The target is a DUF5615 domain-containing protein from the PVC group.

Target sequence: MKKVLIDECLPRRLIRDLHHYHVSTVPQRGWAGKKDSELLELASAEFDVFVTLDSNLAFQQNVSLLSLGIVVMHVKSSRYESLQPLIPSLVSTIENSVPGTVSDIG

Starting nanobody binder, numbered sequentially along the chain: QVQLQESGGGLVQAGGSLRLSCAASGRISSINWMGWYRQAPGKERELVATIYSNGVALYADSVRGRFTIARDNAKNTVYLQMNSLNPEDTAVYYCNALIDSGDDPDPNDYWGQGTQVTVSS

Here is the predicted structure of the unmutated complex.
Amino acid sequence: MKKVLIDECLPRRLIRDLHHYHVSTVPQRGWAGKKDSELLELASAEFDVFVTLDSNLAFQQNVSLLSLGIVVMHVKSSRYESLQPLIPSLVSTIENSVPGTVSDIG
Amino acid sequence: QVQLQESGGGLVQAGGSLRLSCAASGRISSINWMGWYRQAPGKERELVATIYSNGVALYADSVRGRFTIARDNAKNTVYLQMNSLNPEDTAVYYCNALIDSGDDPDPNDYWGQGTQVTVSS
Repeated sequence: MKKVLIDECLPRRLIRDLHHYHVSTVPQRGWAGKKDSELLELASAEFDVFVTLDSNLAFQQNVSLLSLGIVVMHVKSSRYESLQPLIPSLVSTIENSVPGTVSDIG
Repeated sequence: QVQLQESGGGLVQAGGSLRLSCAASGRISSINWMGWYRQAPGKERELVATIYSNGVALYADSVRGRFTIARDNAKNTVYLQMNSLNPEDTAVYYCNALIDSGDDPDPNDYWGQGTQVTVSS
């Protein structure tokens, strides 16, 4: 069972759509507001997949060296309603995620 | 009002098969996922299988390779084909779904009443 970390910009309601995984959010771990490099290092130690809206994070960090797969959701809004149509794609992408890669959905 | 109705439970000998069905009815805008949980006497309820609208299916390790989940989106119905049953599969099986009824701002969890599956040795 994959361990999934949800970035702080994403709504907690998303967790119910991921009920088959072990899911934590950045705020739940006390990692809110940490620098991108520090956050990714902490996440890599404990999680398999990191889900975010921040496309710049993958561009600005060397993710190929991480044991973490990164999934970037491309939406016009961070509201749950905007994320809901992408959830089937999100699940497929989590299942196919490979350490050190960035996958884009949206 | 949203309701989930299970069917297909019963008594079967070890090595046998059963097929469970669960239909969602009522005011339904969309269904994010449908799935099954089970609870054996004296045990905590455990997740068995989940299927999303695009056909992606996830399984608990204890049932992978023996159980198959399928979904008919047009009928708002989920099926669980259970093969190679053993006595450890004896439980009440609950249909579960995350459904957008249109009445609330977010989808909600809905549960069926449960159907008994008993596997005799």

All structures and effects on binding described here are computed, not measured, and may be mistaken.

The first variant has proline in place of Ser30, a CDR1 residue that grazes target Gln84. It ranks worse than the starting design, which remains the current lead. Proline makes no lasting contact, and binder Asp106 loses its salt bridge to target Arg13 while binder Asp100 gains one. The rigid ring may shift neighboring loops.

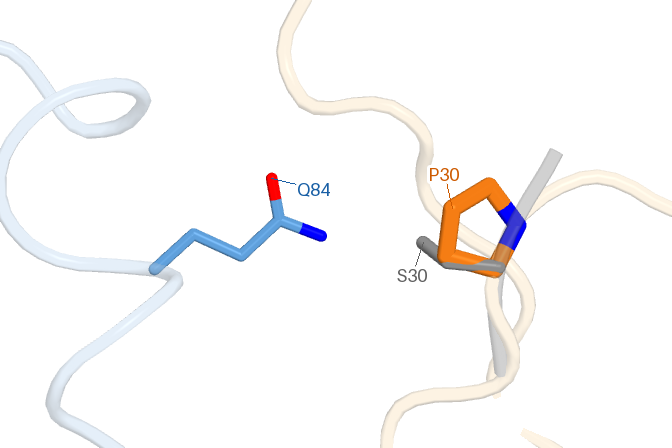
Proline in place of Ser30 near target Gln84, with the old side chain gray, the new one orange and target residues blue. Only one of the repeated predictions is pictured each time, with dashes for its possible hydrogen bonds; the text goes by what most predictions agree on, which may be fewer bonds.

Valine is tried in place of Leu58, which lies in CDR2 against target His20, Tyr21 and Glu95. The calculation disfavors it. Valine keeps the His20 and Glu95 contacts but is probably too short to reach Tyr21.

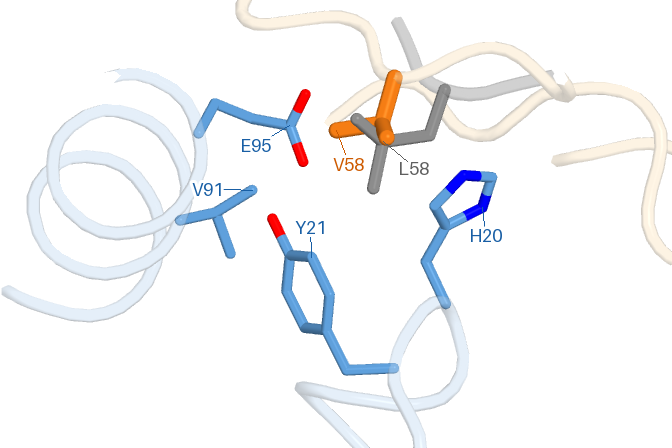
Valine in place of Leu58, with target His20, Tyr21, Val91 and Glu95.

In CDR3, glutamate goes in place of Asp109, which only brushes target Arg16. The ranking is essentially unchanged, and aspartate stays. Glutamate preserves the charge but finds no steady partner.

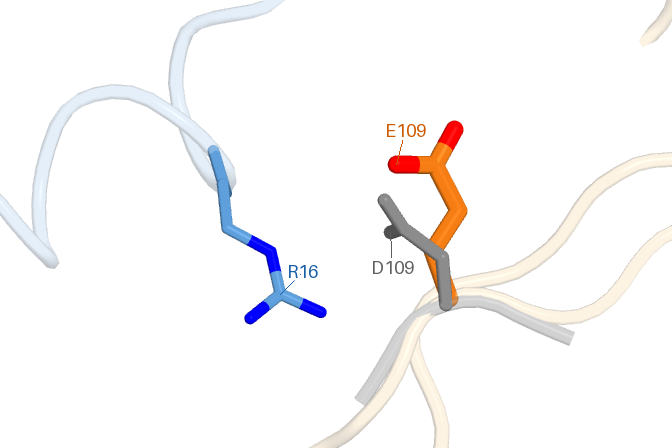
Glutamate in place of Asp109, with target Arg16.

The next variant has threonine in place of Asn54, a CDR2 residue that rests on target Pro88 and hydrogen-bonds to its backbone and to target Ser92. It ranks worse. Threonine still touches Pro88 but forms neither bond, suggesting that its short, branched shape fits this site less well.

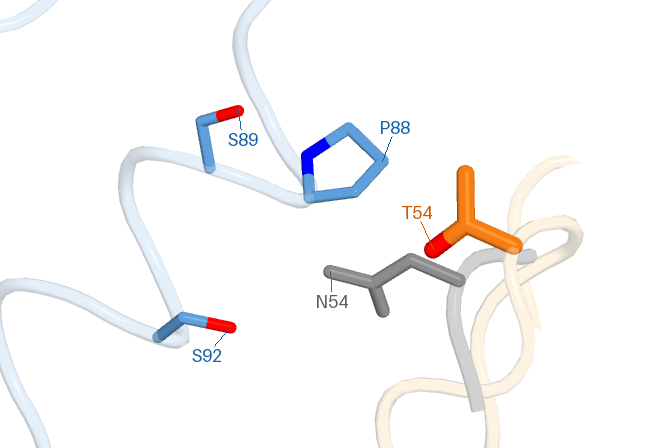
Threonine in place of Asn54, with target Pro88, Ser89 and Ser92.

Histidine is put in place of Tyr52 in CDR2, where tyrosine hydrogen-bonds to the backbone of target Asp17 and lies against target Ile87 and Val91. This variant ranks far worse. It cannot be placed reliably on the target, perhaps because the smaller, more polar ring cannot both cover the hydrophobic patch and reach the backbone.

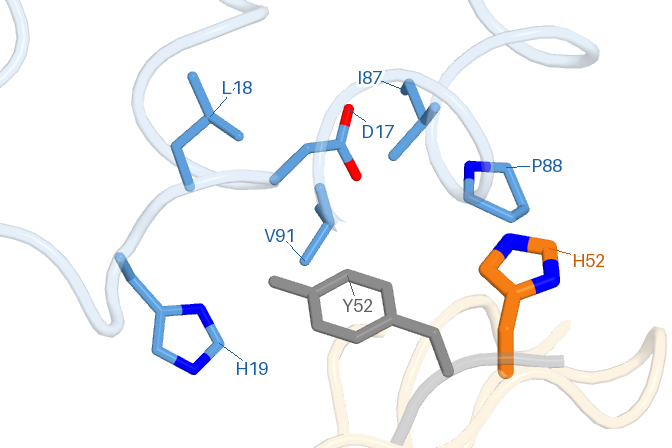
Histidine in place of Tyr52, with target Asp17, Ile87, Pro88 and Val91.

Serine goes in place of Asp100, a CDR3 residue in marginal contact with target Gln84. The calculation favors this variant, which becomes the current lead. Serine is just as peripheral, and binder Trp33 and Leu98 stop packing against target Asp17, so the contacts do not explain the gain.

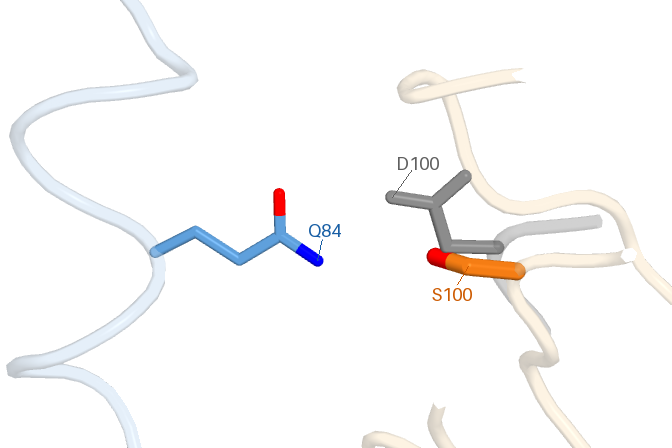
Serine in place of Asp100, with target Gln84.

Another CDR3 variant has serine in place of Pro107, whose ring meets target Tyr80 and whose backbone hydrogen-bonds to target Arg16. It ranks worse than the current lead. The backbone bond survives but the Tyr80 contact does not; proline probably supplies both a nonpolar surface and loop rigidity.

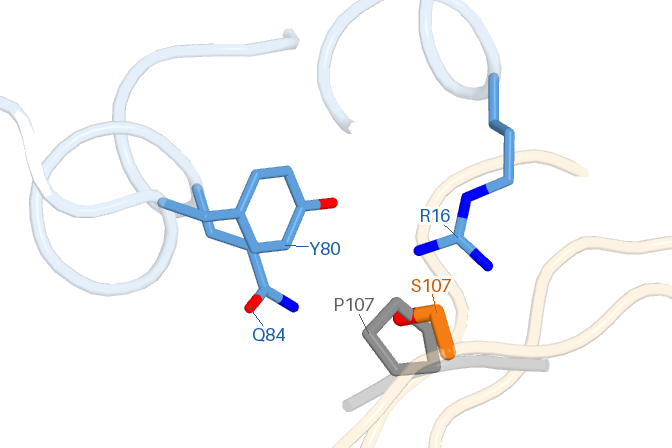
Serine in place of Pro107, with target Arg16, Tyr80 and Gln84.

Lysine is tried in place of Leu98, a CDR3 residue leaning on target Arg16. The replacement ranks better and is carried forward. Lysine forms a salt bridge with target Asp17 and a hydrogen bond with target Tyr80, while binder Asn32 and Trp33 switch hydrogen-bond partners. Pairing with the acid apparently outweighs the nearby positive charge of target Arg13.

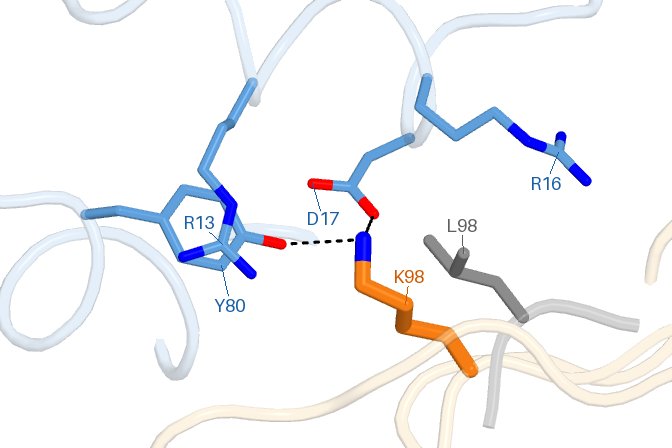
Lysine in place of Leu98, with target Arg13, Arg16, Asp17 and Tyr80.

One position along, leucine goes in place of Ile99, which has no persistent target contact. The calculation shows no clear preference, so isoleucine stays. A new backbone hydrogen bond to target Gln84 may be offset by the loss of the salt bridges made by binder Lys98 and Asp106.

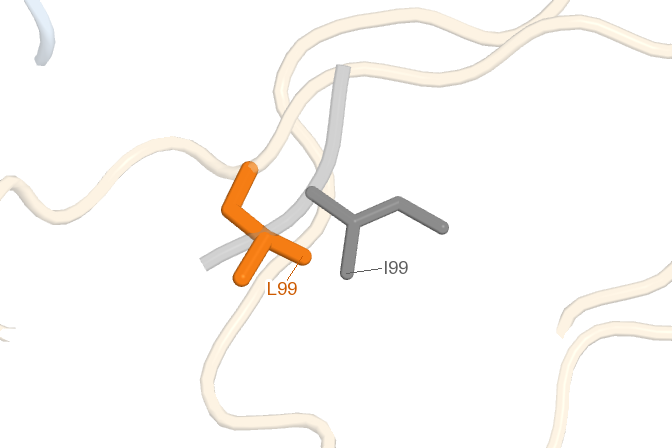
Leucine in place of Ile99, with no target residue near enough to draw.

Phenylalanine is put in place of Asp109, which in the current lead lies against target Arg16 and forms a salt bridge with it. The variant is strongly disfavored. The ring still touches Arg16, but the salt bridge disappears, as does the hydrogen bond from binder Tyr37 to that arginine. Negative charge seems important here, consistent with the earlier tolerance of glutamate.

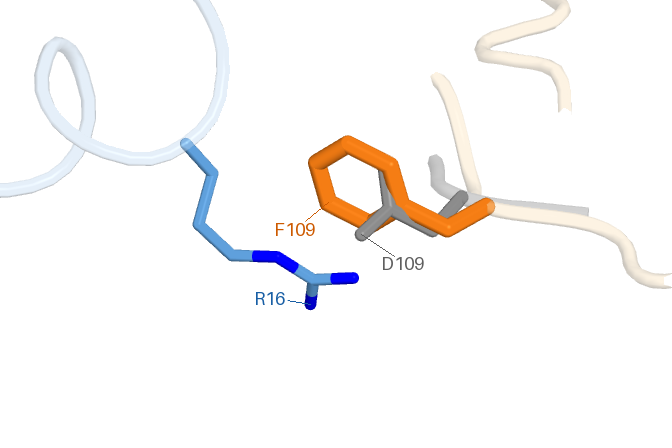
Phenylalanine in place of Asp109, with target Arg16.

Back in CDR2, asparagine goes in place of Tyr52, which now spans target Ile87, Pro88 and Val91 while bonding to the target Asp17 backbone. The result ranks far worse. As with histidine, no trustworthy binding arrangement emerges, suggesting that the site needs the reach and nonpolar surface of tyrosine.

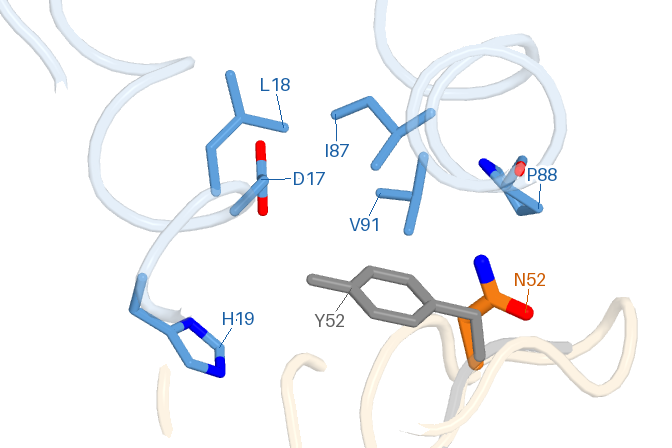
Asparagine in place of Tyr52, overlaid on the earlier design's pose, with target Asp17, Ile87, Pro88 and Val91.

In CDR1, leucine is tried in place of Asn32, which touches target Ile87 and hydrogen-bonds to the backbone of target Gln84. This variant ranks better and becomes the current lead. Leucine settles against target Ile87 and Pro88, although binder Lys98 loses its bond to target Tyr80. A hydrophobic side chain probably suits this nonpolar stretch of helix better than an amide.

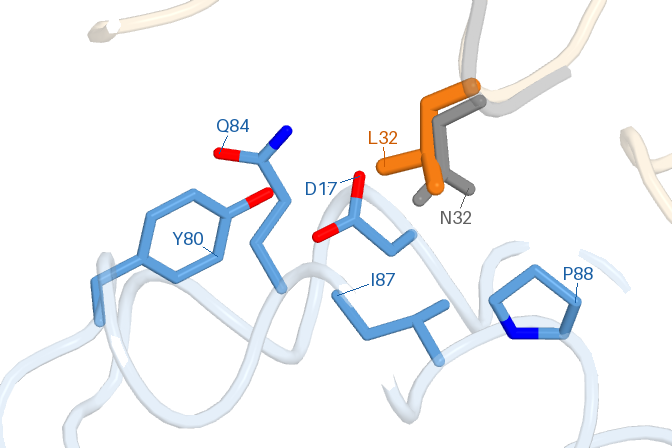
Leucine in place of Asn32, with target Gln84, Ile87 and Pro88.

Serine goes in place of Asp106, a CDR3 residue that pairs with target Arg13 but sits near the like charge of target Glu81. The two designs rank about equally, and aspartate is retained. Serine hydrogen-bonds to both target residues, so the new bonds and relief from repulsion may balance the lost salt bridge.

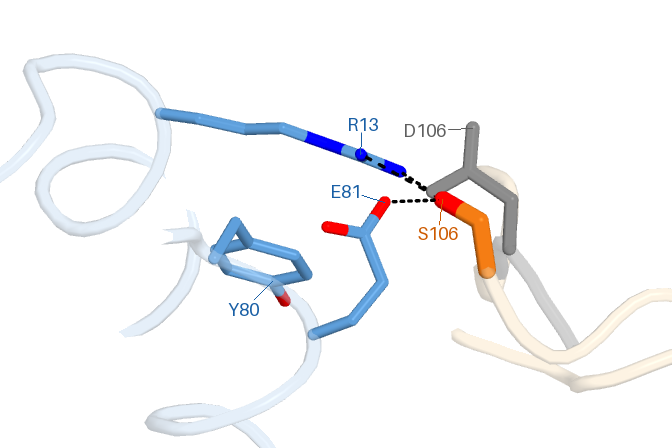
Serine in place of Asp106, with target Arg13, Tyr80 and Glu81.

Histidine is tried in place of Asn54, which still rests on target Pro88 and bonds to its backbone and to target Ser92. The calculation disfavors the replacement. Histidine keeps all these contacts, so they do not account for the result; as with threonine, shape may matter.

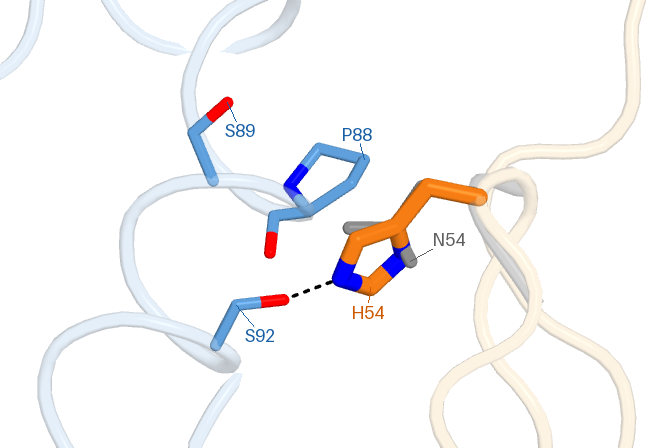
Histidine in place of Asn54, with target Pro88, Ser89 and Ser92.

Phenylalanine goes in place of Tyr59, a CDR2 residue that skims target His20. The ranking hardly moves, and tyrosine stays. The contact remains faint, suggesting that the hydroxyl contributes little.

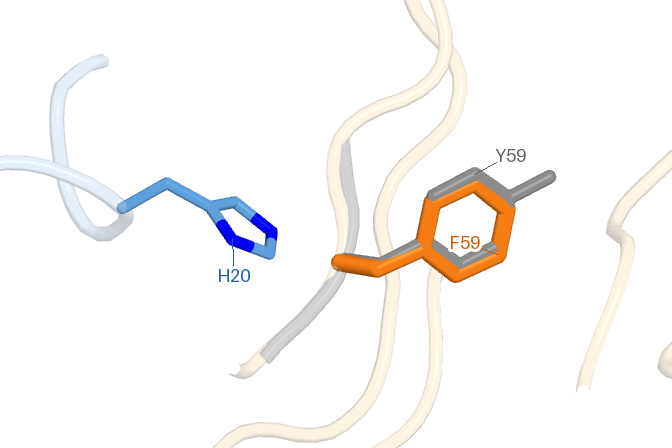
Phenylalanine in place of Tyr59, with target His20.

The next variant has glycine in place of Leu32, the CDR1 residue covering target Ile87 and Pro88. It ranks worse, so leucine is kept. Glycine has no steady contact, which supports the inference that nonpolar bulk is useful here.

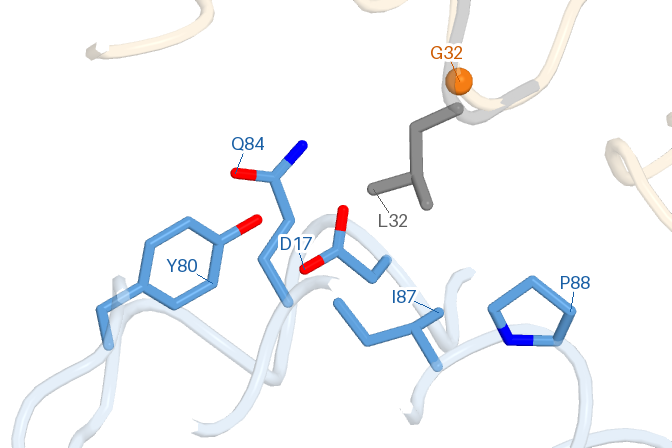
Glycine in place of Leu32, with target Gln84, Ile87 and Pro88.

At the base of CDR3, glycine goes in place of Asn96, which hydrogen-bonds to target Arg16. The replacement is disfavored. That bond vanishes, binder Trp33 no longer lies against Arg16, and binder Leu32 leaves target Ile87 and Pro88. Asparagine may therefore also help position CDR1.

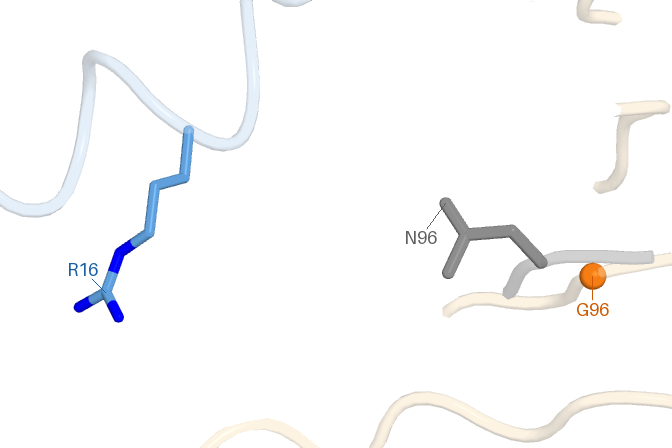
Glycine in place of Asn96, with target Arg16.

The best design overall carries leucine in place of Asn32, lysine in place of Leu98 and serine in place of Asp100. It ranks far better than the starting design, and its interface is predicted with confidence.

Final sequence: QVQLQESGGGLVQAGGSLRLSCAASGRISSILWMGWYRQAPGKERELVATIYSNGVALYADSVRGRFTIARDNAKNTVYLQMNSLNPEDTAVYYCNAKISSGDDPDPNDYWGQGTQVTVSS

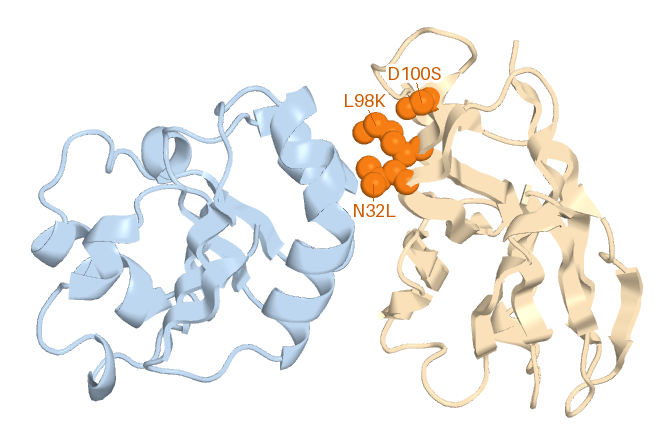
The final complex, with the target pale blue, the binder pale orange and side chains that differ from the start as orange spheres.

Against this target, the predictions favor a binder that covers the nonpolar helical patch of Ile87, Pro88 and Val91, using tyrosine at binder position 52 and leucine at 32. Nearby, they prefer asparagine at 54 for target Pro88 and Ser92, and the reach of leucine at 58 for target Tyr21. Binder Trp33, Leu47 and Thr50 meet the target's His19 loop, but their preferences are untested.

On the charged part of the site, the calculation favors complementary partners: lysine at binder position 98 for target Asp17, and an acid at 109 with asparagine at 96 for target Arg16. It also prefers proline at 107 against target Tyr80 and, for unclear reasons, serine over aspartate at 100. Binder positions 59, 99 and 106 tolerate the replacements tried. The predictions argue most strongly against smaller polar residues at 52 and phenylalanine instead of the acid at 109, and also against proline at 30 and glycine at 32 or 96.